# Tuning a minibinder against a ribonuclease P protein

The target is the ribonuclease P protein component from the Microgenomates group.

Target sequence: MLPRCHRLPSFDTRQVLRAGKRITDNNMQLIYQPAHVSGNRFAFVVGTRVDKRATVRNRVRRLLRESVQHSIPSLIGSWDVVVIAKKPFIGQNQKDVEQEIRDMFIRGKLVSPISGTL

Starting binder: DENSFYMKFIIKDEDGNWFLVDVEKGTETKMTDKELLEFLRKNPKYAPYIAVLDPYGDQLGDGEELLKELEKEQQ

The two are predicted to dock like this:
Amino acid sequence: MLPRCHRLPSFDTRQVLRAGKRITDNNMQLIYQPAHVSGNRFAFVVGTRVDKRATVRNRVRRLLRESVQHSIPSLIGSWDVVVIAKKPFIGQNQKDVEQEIRDMFIRGKLVSPISGTL
Amino acid sequence: DENSFYMKFIIKDEDGNWFLVDVEKGTETKMTDKELLEFLRKNPKYAPYIAVLDPYGDQLGDGEELLKELEKEQQ
């Protein structure tokens, strides 16, 4: 679980879903917008459409949370983000999912395309 | 296609209120338990495609699972 300061509350989640920008790849969708507060906040959606087994969904949720947590220092600005899993990431390890998250953040202009560390 | 995945969300707030959020239209509707049950009963094909979120953005389940839970509480 992410620290409380990085969890997206219900009100702000609803605003992101209503008005945020959307980008999609084969494994996930991001819906995001600039935050009203300093900092980056996230909600994670992993439903039964990904897999009916709770163990698989919990693995996917963990992979996404850790990947996002590792990418937070690279974010430029402050963002409210909803991360939606589409597939169970079969055959992908933590480094694979983390790279996909970084690539999505680059597409959405949440990080610099040249360096993900600044 | 894949673009229609999770076009609606049902979200519980910290006070226990339910909201139906339509991503495509950019709208939200506050709903009682009874209104929510009626909505889900009218939309059984779409219920599995509706993500149900807790007050902190974590998924509780989908609309199909919520419908079953609400019907059990009515019994």

All structures and binding changes here are computed predictions, not measurements.

## The binder's strands, facing target V45 and R14

Trial 1 is L53T, which is predicted to perform far worse than the starting design. Binder L53, on strand 4, rests against target V45; with threonine, the model cannot place the binder reliably. A shorter, more polar side chain probably covers that valine poorly.

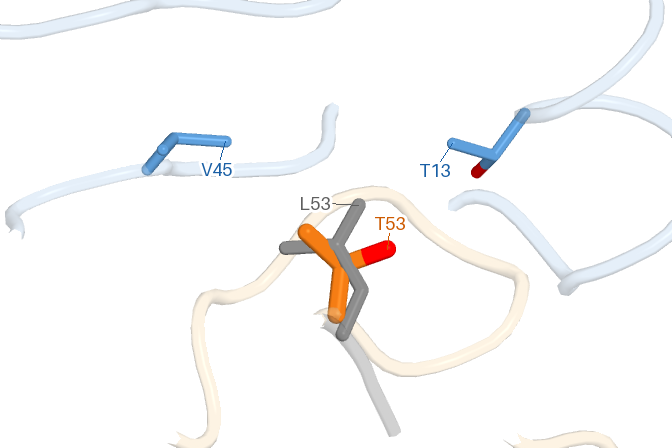
L53T overlaid on the earlier pose near target T13 and V45, with the old side chain gray, the new one orange and target residues blue. Each close-up shows one of several predicted models, with close polar atoms joined by dashes; some don't hold up in repeat predictions, and the text doesn't count them.

Trial 2 combines I11V, V23I and E28S, and per the model it probably impairs recognition. Originally, binder I11 touches target S10 and R14, V23 touches target L17 and R22, and E28 forms a salt bridge with target R14. No convincing pose remains, and the blame cannot be divided.

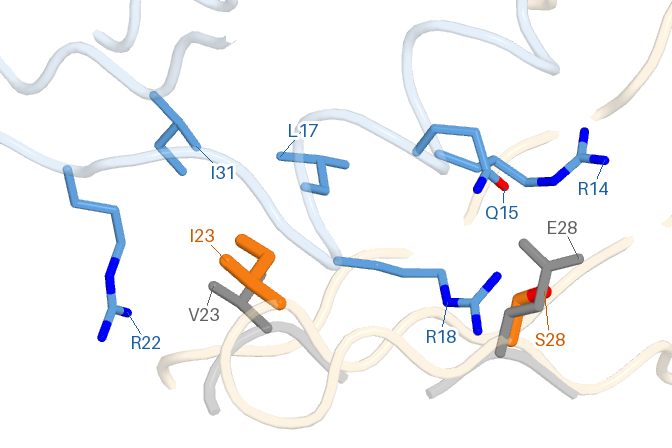
V23I and E28S overlaid on the earlier pose, with target R14, L17, R18 and R22.

In trial 3, F19E, predicted affinity decreases. Binder F19 on strand 2 lies against target R14. Glutamate could in principle pair with arginine, but the placement becomes uncertain, suggesting that the ring's broad surface is more useful here.

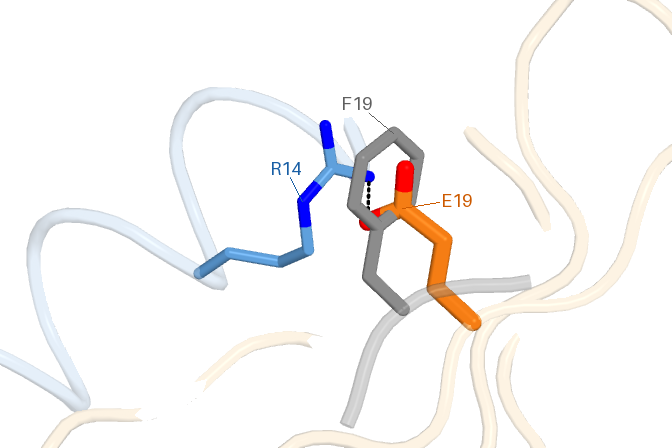
F19E beside target R14.

Trial 4, K12N, performs worse in the model than the running best, still the starting design. Binder K12 on strand 1 has a backbone hydrogen bond with target S10. Asparagine should allow that too, so the contact doesn't explain why the variant lacks a dependable pose.

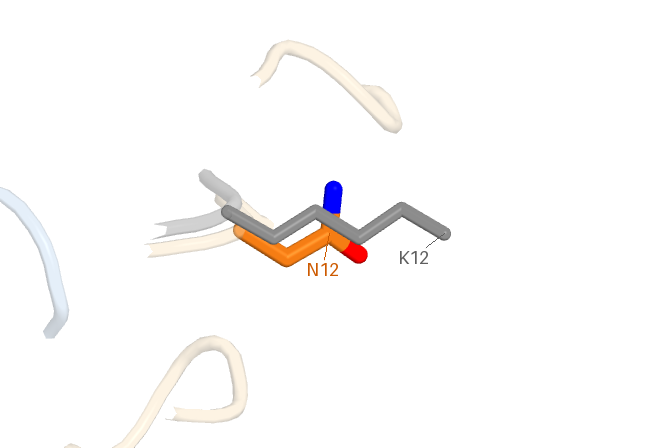
K12N, with no target residue close enough to draw.

Trial 5 is L53M, which is predicted to enhance recognition greatly. Binder M53 sits against target V45, just as leucine does. Given the threonine result, the likely preference is for a hydrophobic side chain with reach, and flexible methionine may fit more snugly. This variant becomes the running best.

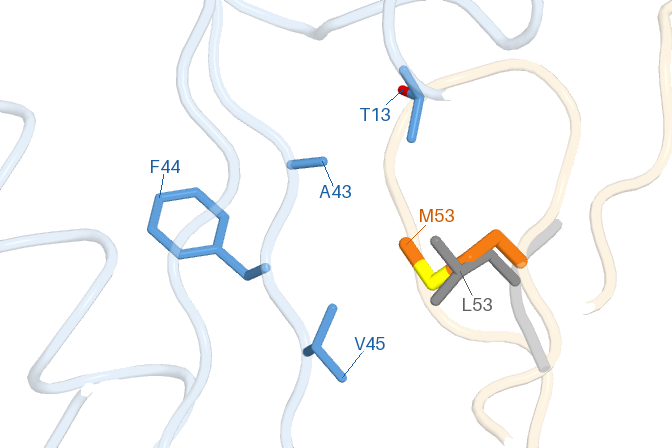
L53M with target T13, A43, F44 and V45.

## Along the target helix carrying R14 and R18

With trial 6, N3Y plus F19Q and E28Q, modelled affinity falls. Binder loop position 3 has no lasting contact either way. E28 had salt bridges to target R14 and R18, and F19 lay against R14, but both glutamines meet target F11 in a shifted pose. Binder F9 also leaves target V45. Losing the charge and the ring may loosen the hold on the helix.

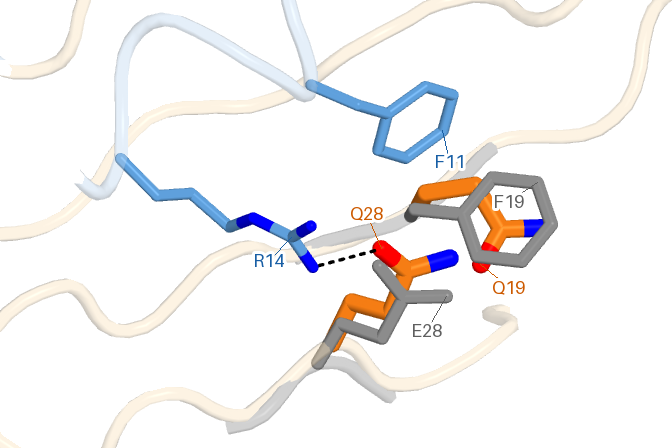
E28Q and F19Q near target F11 and R14, with the old binder overlaid on the new pose.

Trial 7 brings N3L, V23Y and D62N, and is predicted to do worse than the running best. Binder L3 makes no stable contact. Loop residue 23 keeps target L17 but trades R22 for R14, while position 62 goes from grazing target T48 to hydrogen bonding with it. The pose shifts and separates binder F9 from target V45, which may outweigh that bond.

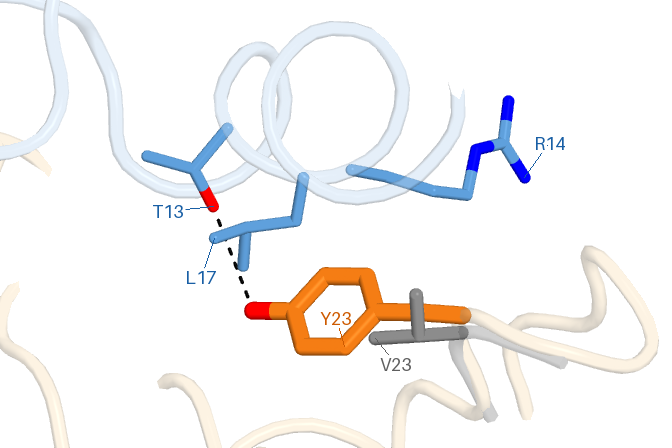
V23Y near target T13, R14 and L17, with the old binder overlaid on the new pose.

Trial 8 is I11H, and per the model it probably impairs recognition severely. Binder I11 on strand 1 nestles against target S10, T13 and R14. Histidine yields no trustworthy complex, perhaps because a rigid, polar ring fits that space badly.

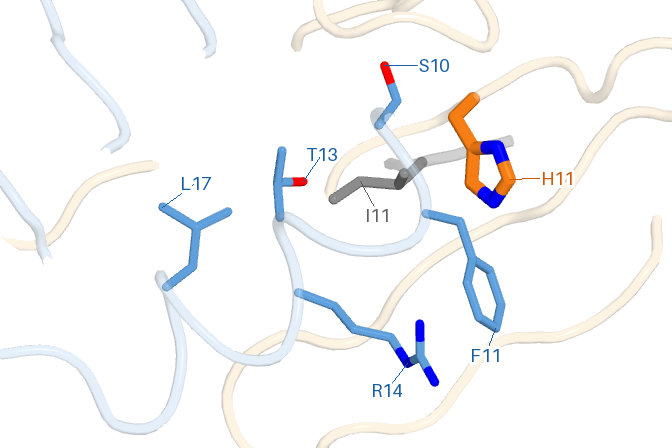
I11H among target S10, F11, T13, R14 and L17.

In trial 9, D13H, computed affinity drops sharply. Binder D13 only brushes target S10 and R14. Histidine loses even that, and the binder slides toward target F11. The acid may help orient strand 1 beside the positive helix, though such light contacts hardly explain so large a loss.

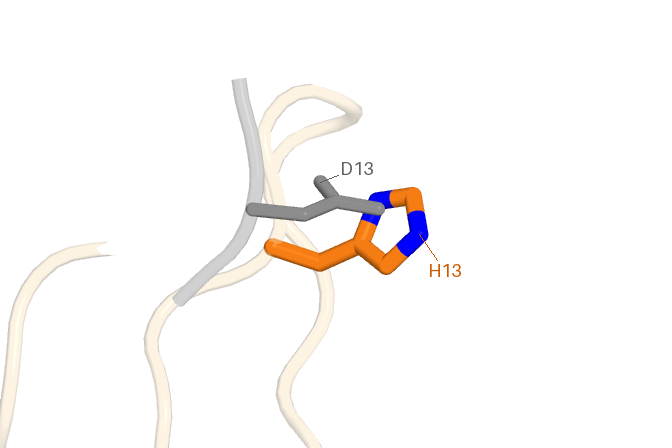
D13H, with the old binder overlaid on the new pose and no target residue near enough to draw.

Trial 10, F5Y with T27W and E28Y, is modelled as worse than the running best. Binder position 5 loses target R49, and position 27 loses a faint contact with target R18. Y28 leans on target F11 and R14 in a shifted pose, without glutamate's salt bridges. Any of these losses could contribute.

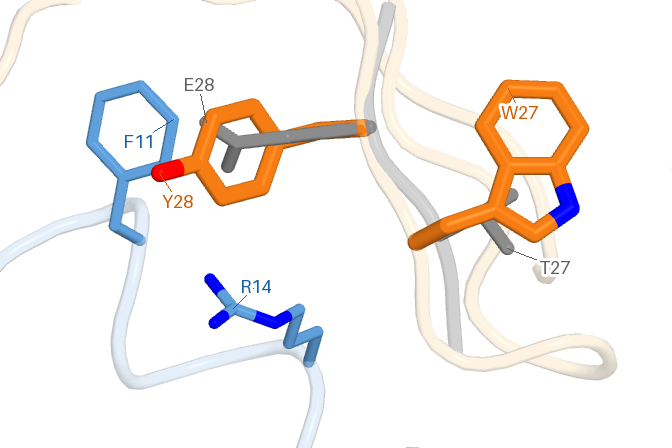
E28Y and T27W near target F11 and R14, with the old binder overlaid on the new pose.

## The binder's N-terminal loop

Trial 11 is N3I, which the model suggests leaves recognition intact. Neither side chain engages the target consistently, so the added hydrophobic surface apparently has nothing to cover. The mutation is not kept.

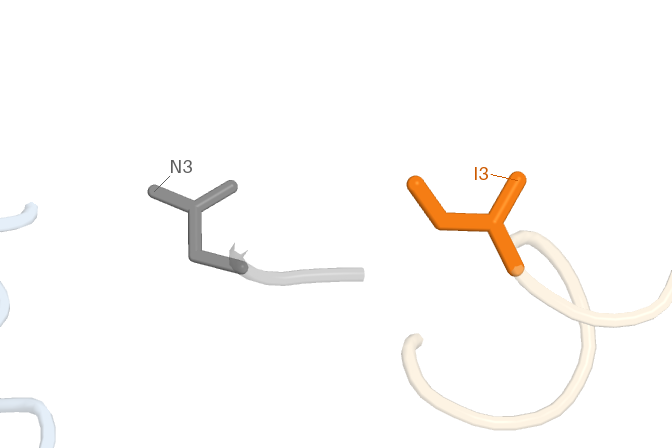
N3I, with the old binder overlaid on the new pose and no target residue within drawing range.

In trial 12, Y6M, predicted affinity is about maintained. Binder Y6 has no persistent contact in the running best, and methionine only grazes target R49. Binder I11 loses target T13 at little apparent cost. The running best keeps Y6.

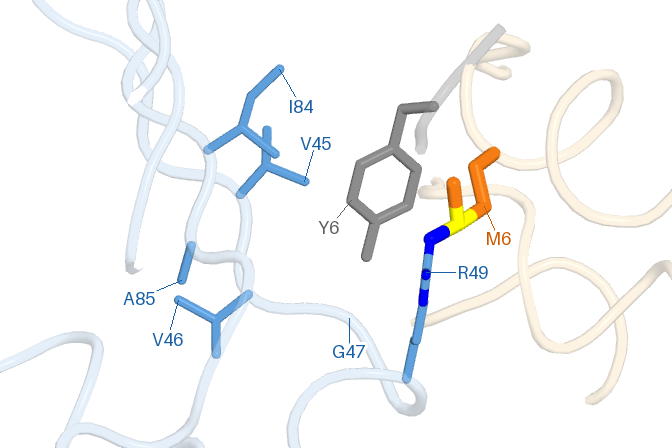
Y6M with target V45, R49 and I84.

## Strand 1 beside target S10

Trial 13 pairs I11V with E28S and is predicted to perform far worse than the running best. Binder V11 retains target S10 but loses T13 and R14. S28 touches target R14 without either salt bridge, and binder G26 and G57 lose backbone hydrogen bonds to target R18 and F44, respectively. New contacts elsewhere, including binder Q59 with target R61, do not appear to compensate.

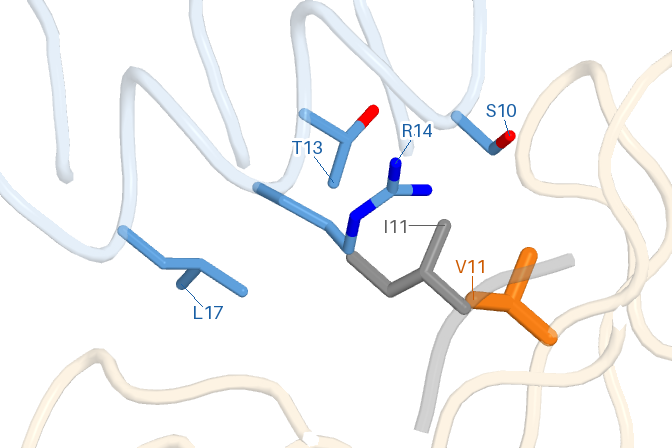
I11V with target S10, T13, R14 and L17.

Trial 14 pairs I11V with L36A, and per the model it probably enhances recognition. Binder V11 now reaches both target S10 and R14, while position 36, in helix 1, has no regular target contact before or after. The contacts don't explain the gain, but valine is tolerated here, which points toward E28S as the liability in trial 13. Both I11V and L36A join the running best.

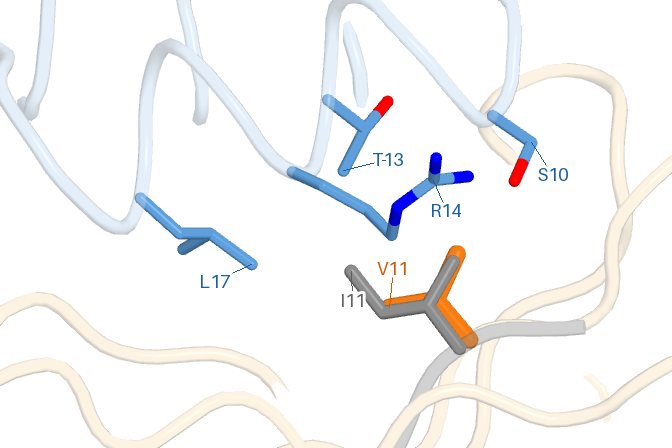
I11V beside target S10, T13, R14 and L17.

With trial 15, V11E, expected affinity decreases steeply. Valine's packing against target S10 and R14 gives way to an uncertain pose. Even next to an arginine, burying a carboxylate is probably costly; as with histidine, this site seems to prefer an aliphatic side chain.

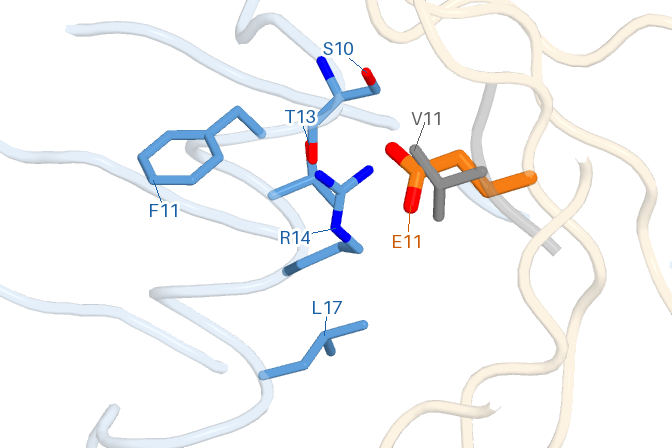
V11E among target S10, F11, T13, R14 and L17.

## The target's sheet and the neighboring helix

Trial 16 combines N3D, K8L and Q74E, and performs better in the model than the running best. None of these positions had a stable contact, and only binder D3 gains one, a backbone hydrogen bond with target Q29. Binder D1 also settles against target K21 and R22, while binder V23 releases target L17. A more acidic terminus may suit this basic edge, although N3D is not tested alone. All three are carried forward.

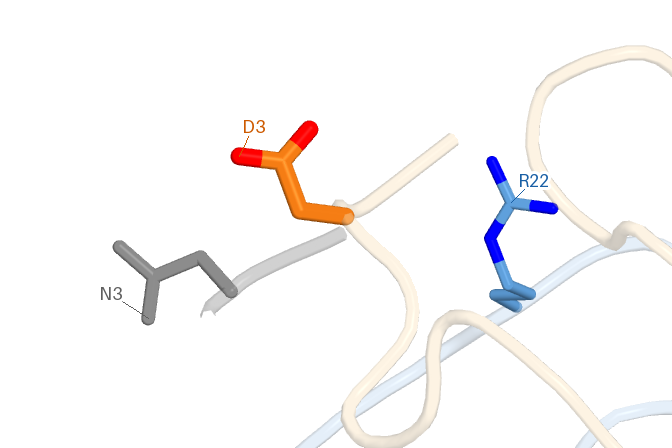
N3D near target R22, with the old binder overlaid on the new pose.

Trial 17, F5K with Y6A and F9E, is predicted to impair recognition badly. Binder F5 lies against target R49, I84 and K86, Y6 against target V45, R49 and I84, and F9 against target L17 and V45. Without the three rings, no reliable pose emerges, presumably because charged or tiny replacements cannot cover this surface.

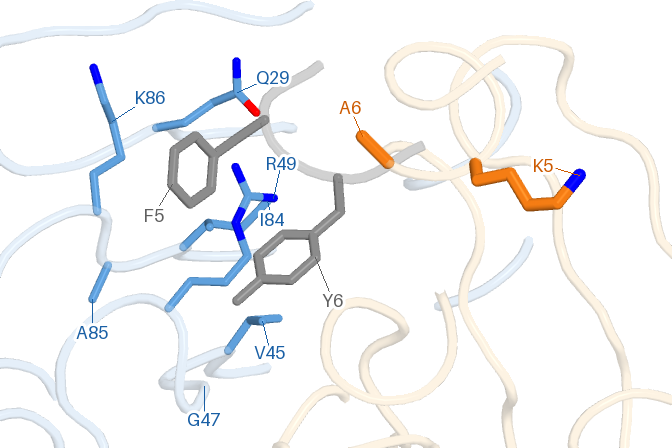
Y6A and F5K overlaid on the earlier pose, with target Q29, V45, R49, I84 and K86.

In trial 18, F9Y plus E28L, modelled affinity decreases greatly. Binder Y9 leaves target V45 and hydrogen bonds to target T13 and the backbone of S10 and R14. L28 touches target F11 and R14 but cannot form salt bridges. The pose shifts and binder D1 loses its hold, so the new hydrogen bonds seem a poor trade. Neither mutation is isolated, and neither is kept.

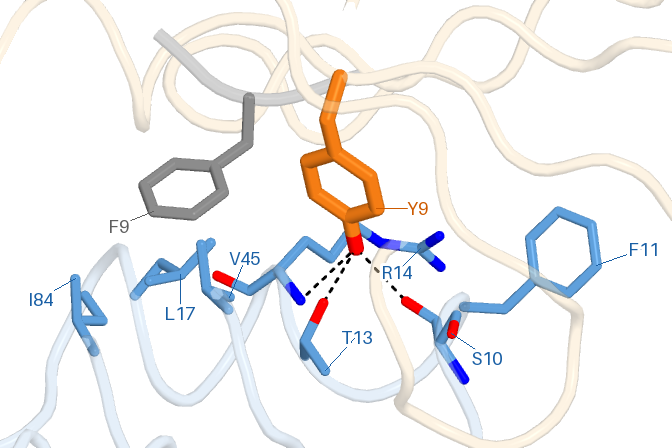
F9Y with target S10, T13, R14, L17 and V45.

## The interface as a whole

The best design comes from trial 16. It carries N3D, K8L, I11V, L36A, L53M and Q74E, has a confidently modelled interface, and is predicted to bind far better than the start.

Final sequence: DEDSFYMLFIVKDEDGNWFLVDVEKGTETKMTDKEALEFLRKNPKYAPYIAVMDPYGDQLGDGEELLKELEKEEQ

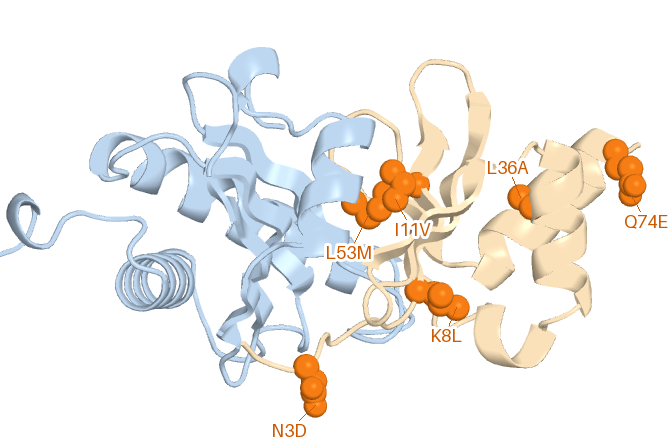
The final complex, with the target pale blue, the binder pale orange and side chains that differ from the start as orange spheres.

The predictions favor hydrophobic cover over target V45, L17 and I84. Methionine at binder position 53 is the one gain traced to a single mutation, and F5, Y6 and F9 supply aromatic packing, although methionine is tolerated at 6 in an earlier background.

Along the target helix, they favor valine or isoleucine at binder position 11, retention of K12 and D13, and phenylalanine at 19. Binder E28 pairs with target R14 and R18; every variant replacing it fares worse, though always alongside other mutations. An acidic binder N-terminus appears to suit target R22 and R107.

The changes to avoid are a short polar residue at binder position 53, histidine at 11 or 13, and glutamate at the packing positions 11 and 19. Even on this arginine-rich target, the predictions favor keeping the existing packing over swapping it for charge.